# Editing a minibinder against a CooT family nickel-binding protein

The binder covers a patch of strands, loops and one helix on its target, a CooT family nickel-binding protein from a Nitrososphaerales archaeon. This surface mixes hydrophobic side chains with charged ones, many of them lysines. The 63-residue binder meets it mainly through its second and third helices. All structures and binding effects described here are computed, and none is measured.

Target sequence: MCEFKVFSRRGEKEQEVAEDIVYAKASDKYVILRDILGLAIKIPGAVIDEVDVGSEILKLSASPIILKLNKFLKTCDRCKADRVYSDELEALWNEVKASGDEAVRELWKKYGRRKG

Starting binder: SDREEAERLMPELISLMKELGYSDEMVAKQVRMTEAPAGDDPAYAIEILEALIEMTREELAAQ

Predicted structure:
């Protein structure tokens, strides 16, 4: 039985978050990891980057923008399921956009041309 | 403050997980996974905790 070690990268930091993992499921809301004992760990705001069976390593990426996107997508699914428009949708999307805009602005300040 | 809010949310998550029947070991593992983000970005930790609380409440409601 393959038992995976799981690493999660957030920016420049990488951290082992689980071991002995035999089940992983990704959705638009979070990643669920379950170990051989049946203990489940939820990791919101993450995506699966790599599954390497030969080395038994699973890699995730996590970030605030992924978390905000998950919340927006979950609300979209709820609206579709209930057939009801949620007034929160625009605000949630604006949070995603603001997160992206901030990242672009910070990179421009660090690596872009000087003003004037 | 964001730190105070994260500290308020953590006990709420723990309580909900125990209500679902999670063992003390499972609760401790889940809490440990949130502590690293909480240490260097309290605003991010709040978002993570709120997401986990919402998911746990939905699971509880589905029982």
């Amino acid at each position: 039985m393959c038992e995976f070690k799981v690493f999660s990268r957030r920016g420049e930091k990488e951290q082992e978050v689980a071991e002995d993992i035999v089940y992983a499921k990704a959705s638009d809301k979070y990643v669920i990891l379950r170990d051989i004992l049946g203990l489940a760990i939820k990791i919101p705001g993450a995506v699966i980057d790599e599954v390497d069976v030969g080395s038994e390593i699973l890699k995730l990426s996590a970030s605030p923008i992924i978390l905000k996107l998950n919340k927006f997508l979950k609300t979209c699914d709820r609206c579709k399921a209930d057939r009801v428009y949620s007034d929160e949708l625009e605000a949630l999307w604006n949070e995603v956009k603001a997160s992206g805009d901030e990242a672009v602005r910070e990179l421009w300040k660090k690596y872009g041309r000087r003003k004037g | 403050s964001d730190r105070e809010e994260a500290e308020r949310l953590m006990p709420e998550l723990i309580s909900l997980m125990k209500e679902l029947g999670y063992s003390d070991e499972m609760v401790a593992k889940q809490v440990r996974m949130t502590e690293a983000p909480a240490g260097d970005d309290p605003a991010y930790a709040i978002e993570i905790l709120e997401a986990l609380i919402e998911m746990t409440r939905e699971e509880l409601a589905a029982q």

Each design is made from the incumbent, the best design so far, and compared with it. Edits always refer to binder positions.

Design 1. With p.Pro37Val/p.Met55Leu, predicted affinity rises. In helix 2, Pro37 only grazes target Arg10, whereas valine makes a backbone hydrogen bond with it. In helix 3, Leu55 keeps methionine's contact with target Tyr30 and exchanges target Lys42 for target Lys29. Binder Asp40 loses its salt bridges to target Arg10 and Lys13, and binder Lys29 leaves target Ile41. The new hydrogen bond or leucine's fit may outweigh these losses, but the edits are not separated. Both enter the incumbent.

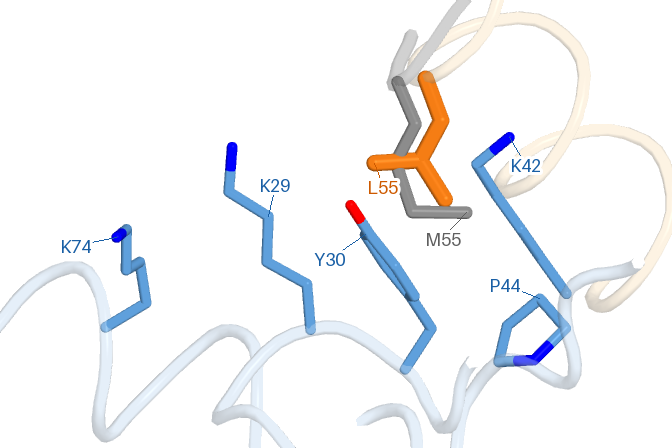
The p.Met55Leu edit near target Lys29, Tyr30 and Lys42, with the old side chain gray, the new one orange and target residues blue. Throughout, dashed lines are the polar contacts of just the one model drawn; the description keeps to bonds found in a majority of the models.

Design 2. The edit p.Glu47Gln leaves predicted binding about the same. In helix 3, a salt bridge to target Lys68 becomes a hydrogen bond, and binder Asp41 gains contact with target Arg10. A neutral polar partner seems to serve the lysine as well as a charged one. The incumbent stays.

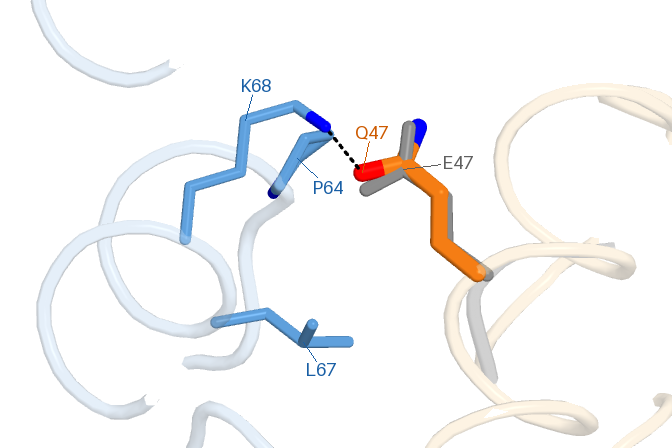
The p.Glu47Gln edit beside target Pro64, Leu67 and Lys68.

Design 3. Predicted affinity holds steady with p.Met26Glu. Methionine in helix 2 lies against target Leu39 and Ala40, while glutamate keeps only Leu39, presumably through its nonpolar stem. Binder Lys29 also reaches that leucine, but binder Met33 loses target Val17 and binder Leu55 loses target Lys29. The edit is not kept.

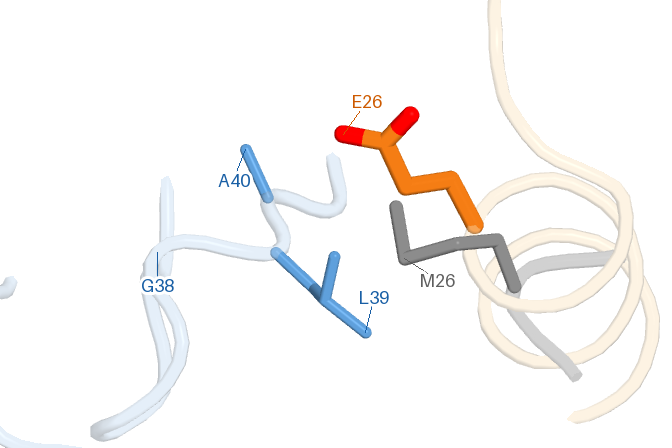
The p.Met26Glu edit beside target Gly38, Leu39 and Ala40.

Design 4. The combination p.Met26Glu/p.Thr34Val/p.Glu47Gln is a better predicted binder. Glu26 and Gln47 make the same contacts as they do singly; again binder Lys29 gains target Leu39 and binder Met33 loses target Val17. Position 34, in helix 2, has no steady target contact before or after. Since the other two edits are neutral alone, valine may help the binder's own packing, or the three may work together. All three are carried forward.

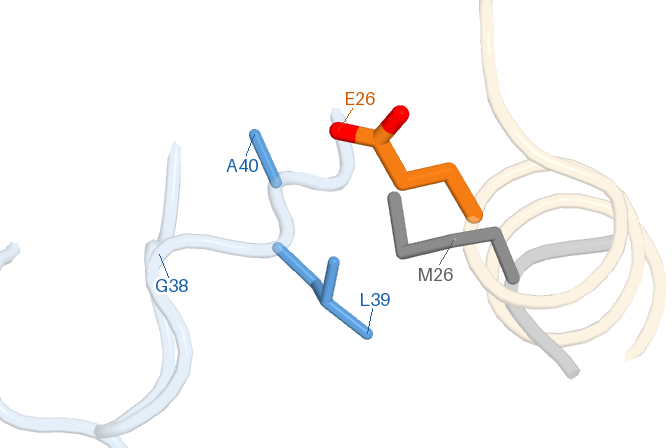
The p.Met26Glu edit in this combination, with target Gly38, Leu39 and Ala40.

Design 5. Introducing p.Ala28Glu makes no appreciable difference to predicted binding. Neither side chain at this helix 2 position contacts the target steadily, so the added charge probably faces solvent. Alanine stays.

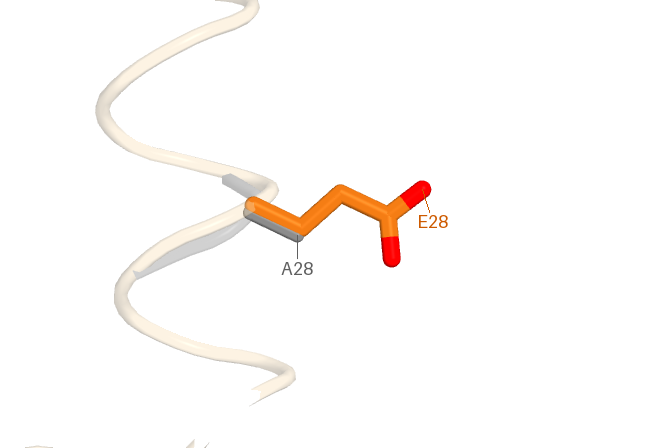
The p.Ala28Glu edit, with no target residue close enough to draw.

Design 6. With p.Lys29Ser, predicted affinity is essentially unchanged. The helix 2 lysine forms a salt bridge with target Asp35 and rests against target Leu39, whereas serine merely brushes target Ile41. The bridge may be worth little because water competes for both charges. The incumbent keeps lysine.

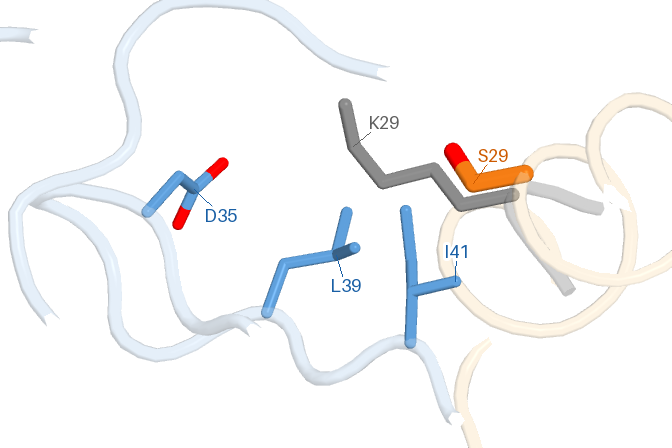
The p.Lys29Ser edit near target Asp35, Leu39 and Ile41.

Design 7. The p.Ala36Gln design is predicted to bind about as well as the incumbent. Alanine in helix 2 sits against target Val17, while glutamine skims Gln15, Glu16 and Val17 on that strand. The longer side chain apparently fits without finding a firm partner, and it is not adopted.

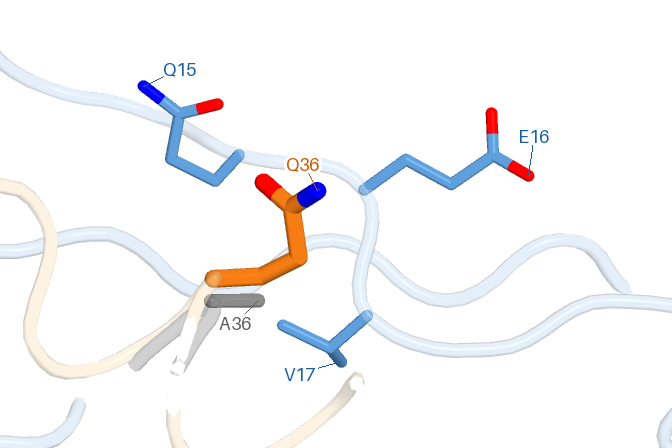
The p.Ala36Gln edit along target Gln15, Glu16 and Val17.

Design 8. Predicted binding is far weaker with p.Ala36Phe/p.Leu55Arg. Phe36 keeps target Val17 and adds Gln15, and Arg55 still meets target Tyr30, but binder Leu52 loses target Lys42. A rigid ring may crowd the strand where flexible glutamine fits, or arginine may be repelled by nearby target lysines. Either edit could be responsible, and both are dropped.

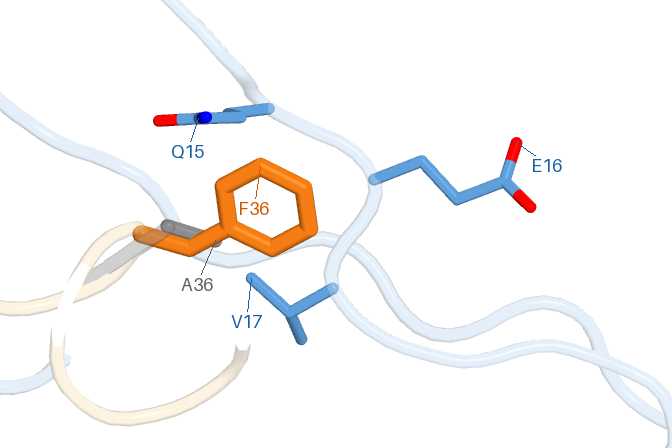
The p.Ala36Phe edit along target Gln15, Glu16 and Val17.

Design 9. The edits p.Glu25Arg/p.Asp41Phe/p.Leu52Ile are predicted to destabilize the complex greatly. Arg25 in helix 2 preserves the contact with target Leu39. In the loop before helix 3, phenylalanine replaces the salt bridge from Asp41 to target Arg10 with a glancing contact, and binder Tyr44 also loses that arginine. In helix 3, Ile52 retains target Pro44 but gives up Lys42. Disruption around Arg10 and isoleucine's different branching are both plausible causes. None of the edits is kept.

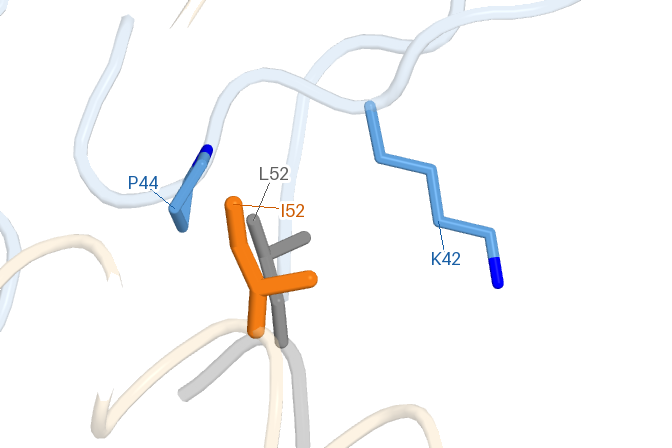
The p.Leu52Ile edit beside target Lys42 and Pro44.

Design 10. Predicted affinity stays level with p.Val37Leu/p.Asp41Gly. Val37 lightly contacts target Ser8, Val17, Ile43 and Ala62, whereas leucine settles against Ala62. Glycine removes the salt bridge to target Arg10, although binder Ala38 gains a backbone hydrogen bond to that arginine. Binder Lys29 replaces binder Gln30 against target Ile41. The bridge thus seems dispensable or compensated here, so its loss alone may not explain design 9. The incumbent stands.

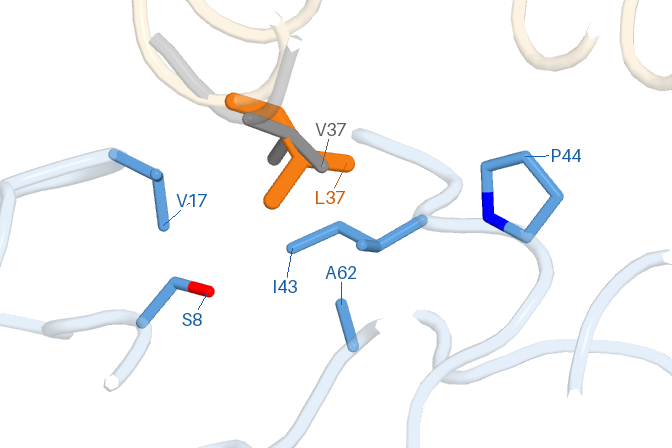
The p.Val37Leu edit among target Ser8, Val17, Ile43 and Ala62.

Design 11. The edit p.Ile48Met gives a poorer predicted binder. Both residues lie against target Pro44 from helix 3, so the contacts do not explain the decline. Compact, branched isoleucine may fit the proline ring more snugly than flexible methionine, and it is retained.

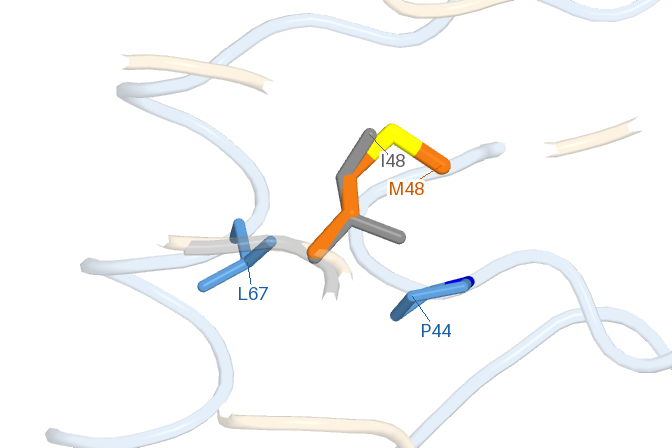
The p.Ile48Met edit near target Pro44 and Leu67.

Design 12. With p.Leu52Tyr, predicted affinity falls sharply. Tyrosine reaches target Lys42 and Pro44 just as leucine does, but binder Ile48, one helical turn away, loses Pro44. The ring is probably too bulky for this space and pushes its neighbor off the proline. Leucine stays.

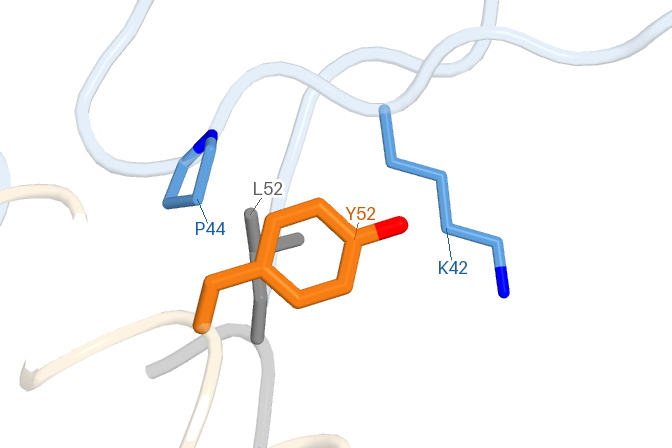
The p.Leu52Tyr edit beside target Lys42 and Pro44.

Design 13. Predicted binding is much the same with p.Tyr22Phe. In the loop before helix 2, tyrosine makes a marginal contact with target Lys42, and phenylalanine has no steady partner. The hydroxyl appears to contribute little. The edit is not carried forward.

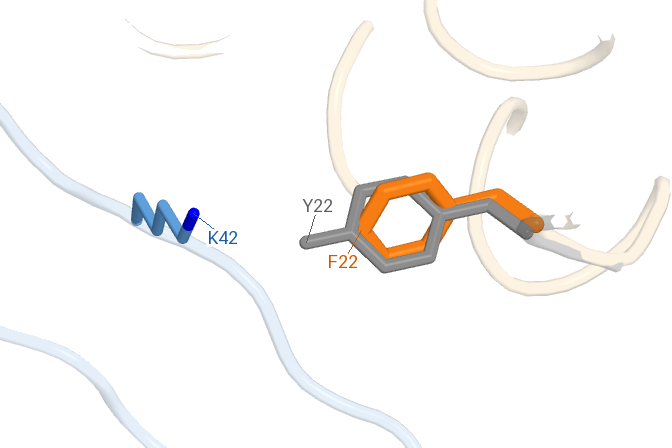
The p.Tyr22Phe edit near target Lys42.

Design 14. The pair p.Ser15Glu/p.Glu25Arg neither raises nor lowers predicted affinity noticeably. Position 15, in helix 1, has no steady target contact either way. Arg25 rests against target Leu39 as glutamate does, suggesting that this contact is indifferent to charge and that p.Glu25Arg is an unlikely cause of the fall in design 9. Neither edit is adopted.

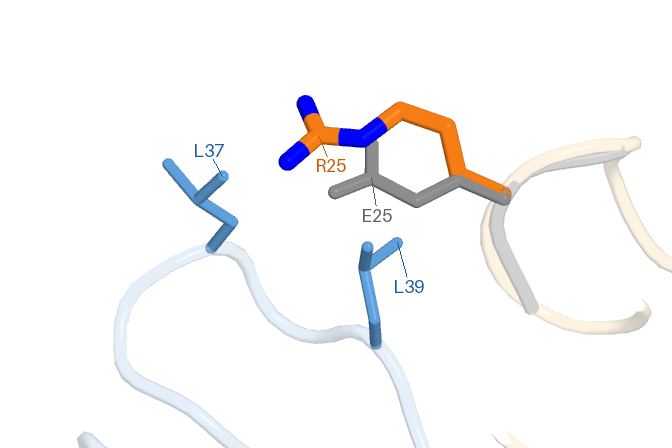
The p.Glu25Arg edit near target Leu37 and Leu39.

Design 15. With p.Glu25Asp/p.Glu54Asp, the predicted stability of the complex is about unchanged. Both side chains shorten by one carbon: Asp25 only grazes target Leu39, and Asp54 in helix 3 loses a faint contact with target Lys71. Both contacts seem peripheral, and the incumbent keeps its glutamates.

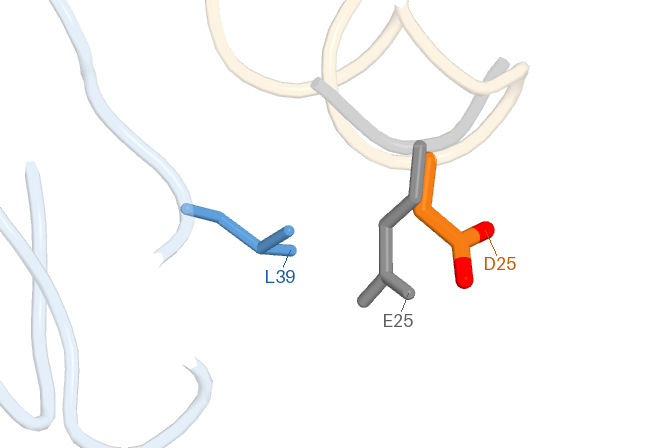
The p.Glu25Asp edit beside target Leu39.

Design 16. The edit p.Glu35Pro is predicted to stabilize the complex. Neither residue steadily contacts the target, while binder Lys29 takes over from binder Gln30 against target Ile41. That exchange also occurs in design 10 without a gain, so the contacts offer little explanation. Proline restricts the backbone and may favor the bound shape near the end of helix 2. It joins the incumbent.

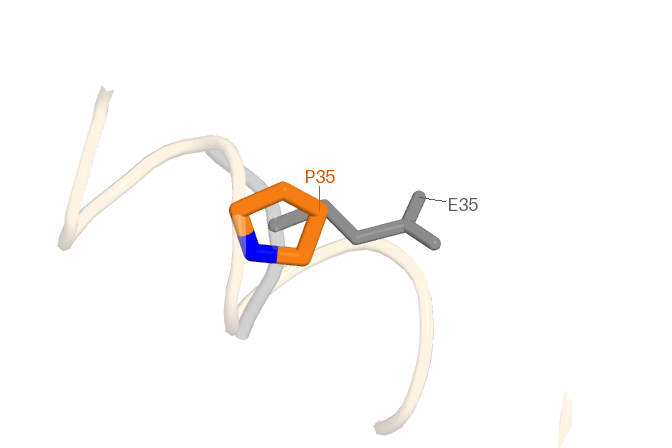
The p.Glu35Pro edit, with no target residue within drawing range.

Design 17. Predicted binding is stronger with p.Tyr22Lys. In the incumbent, Tyr22 now forms a hydrogen bond with target Lys42. Lysine gives this up and has no steady target contact, while binder Glu26 gains target Ala40. Since phenylalanine brings no gain, replacing the aromatic ring with a flexible, charged side chain may let the loop and the start of helix 2 settle better. The edit is kept.

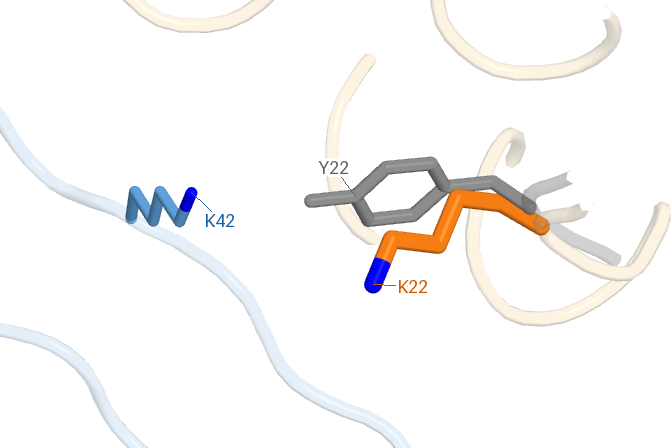
The p.Tyr22Lys edit near target Lys42.

Design 17 is the best overall. It is a far better predicted binder than the start, its interface is modelled with confidence, and it carries p.Tyr22Lys/p.Met26Glu/p.Thr34Val/p.Glu35Pro/p.Pro37Val/p.Glu47Gln/p.Met55Leu.

Final binder: SDREEAERLMPELISLMKELGKSDEEVAKQVRMVPAVAGDDPAYAIQILEALIELTREELAAQ

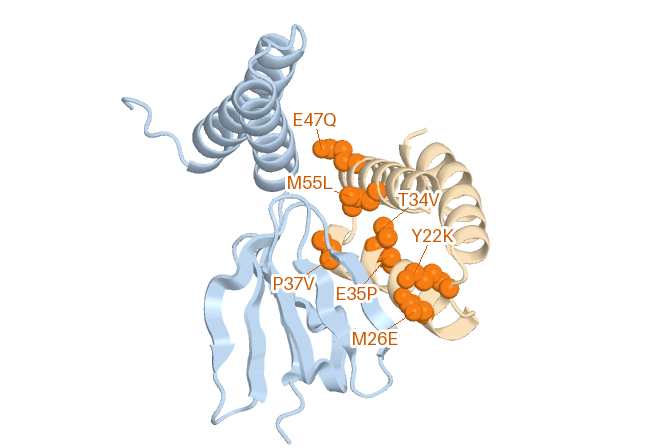
The whole final complex, with the target pale blue, the binder pale orange and side chains that differ from the start as orange spheres.

The predictions favor closely fitting aliphatic side chains around target Pro44, supplied by binder Ile48, Ala51 and Leu52, with Leu55 against target Tyr30. Methionine at 48 and especially tyrosine at 52 are disfavored. The combinations containing Phe36 with Arg55, or Phe41 with Ile52, are also best avoided, although the individual culprits are unresolved.

Several other binder residues hold the modelled interface but are never edited, so their importance is untested. Met33 covers target Ile41 and Ile43, Gln30 hydrogen-bonds to the backbone of target Lys42, and Tyr44 lies across target Arg10, Ser63 and Pro64. Glu58 and Glu59 pair with target Lys74 and Lys42, respectively.

The predictions are more permissive at binder positions 25, 26 and 29, around target Leu39, and accept either glutamate or glutamine at 47, opposite target Lys68. Away from direct contact, they favor proline at 35 and lysine at 22, with valines at 34 and 37 supported only in combination with other edits.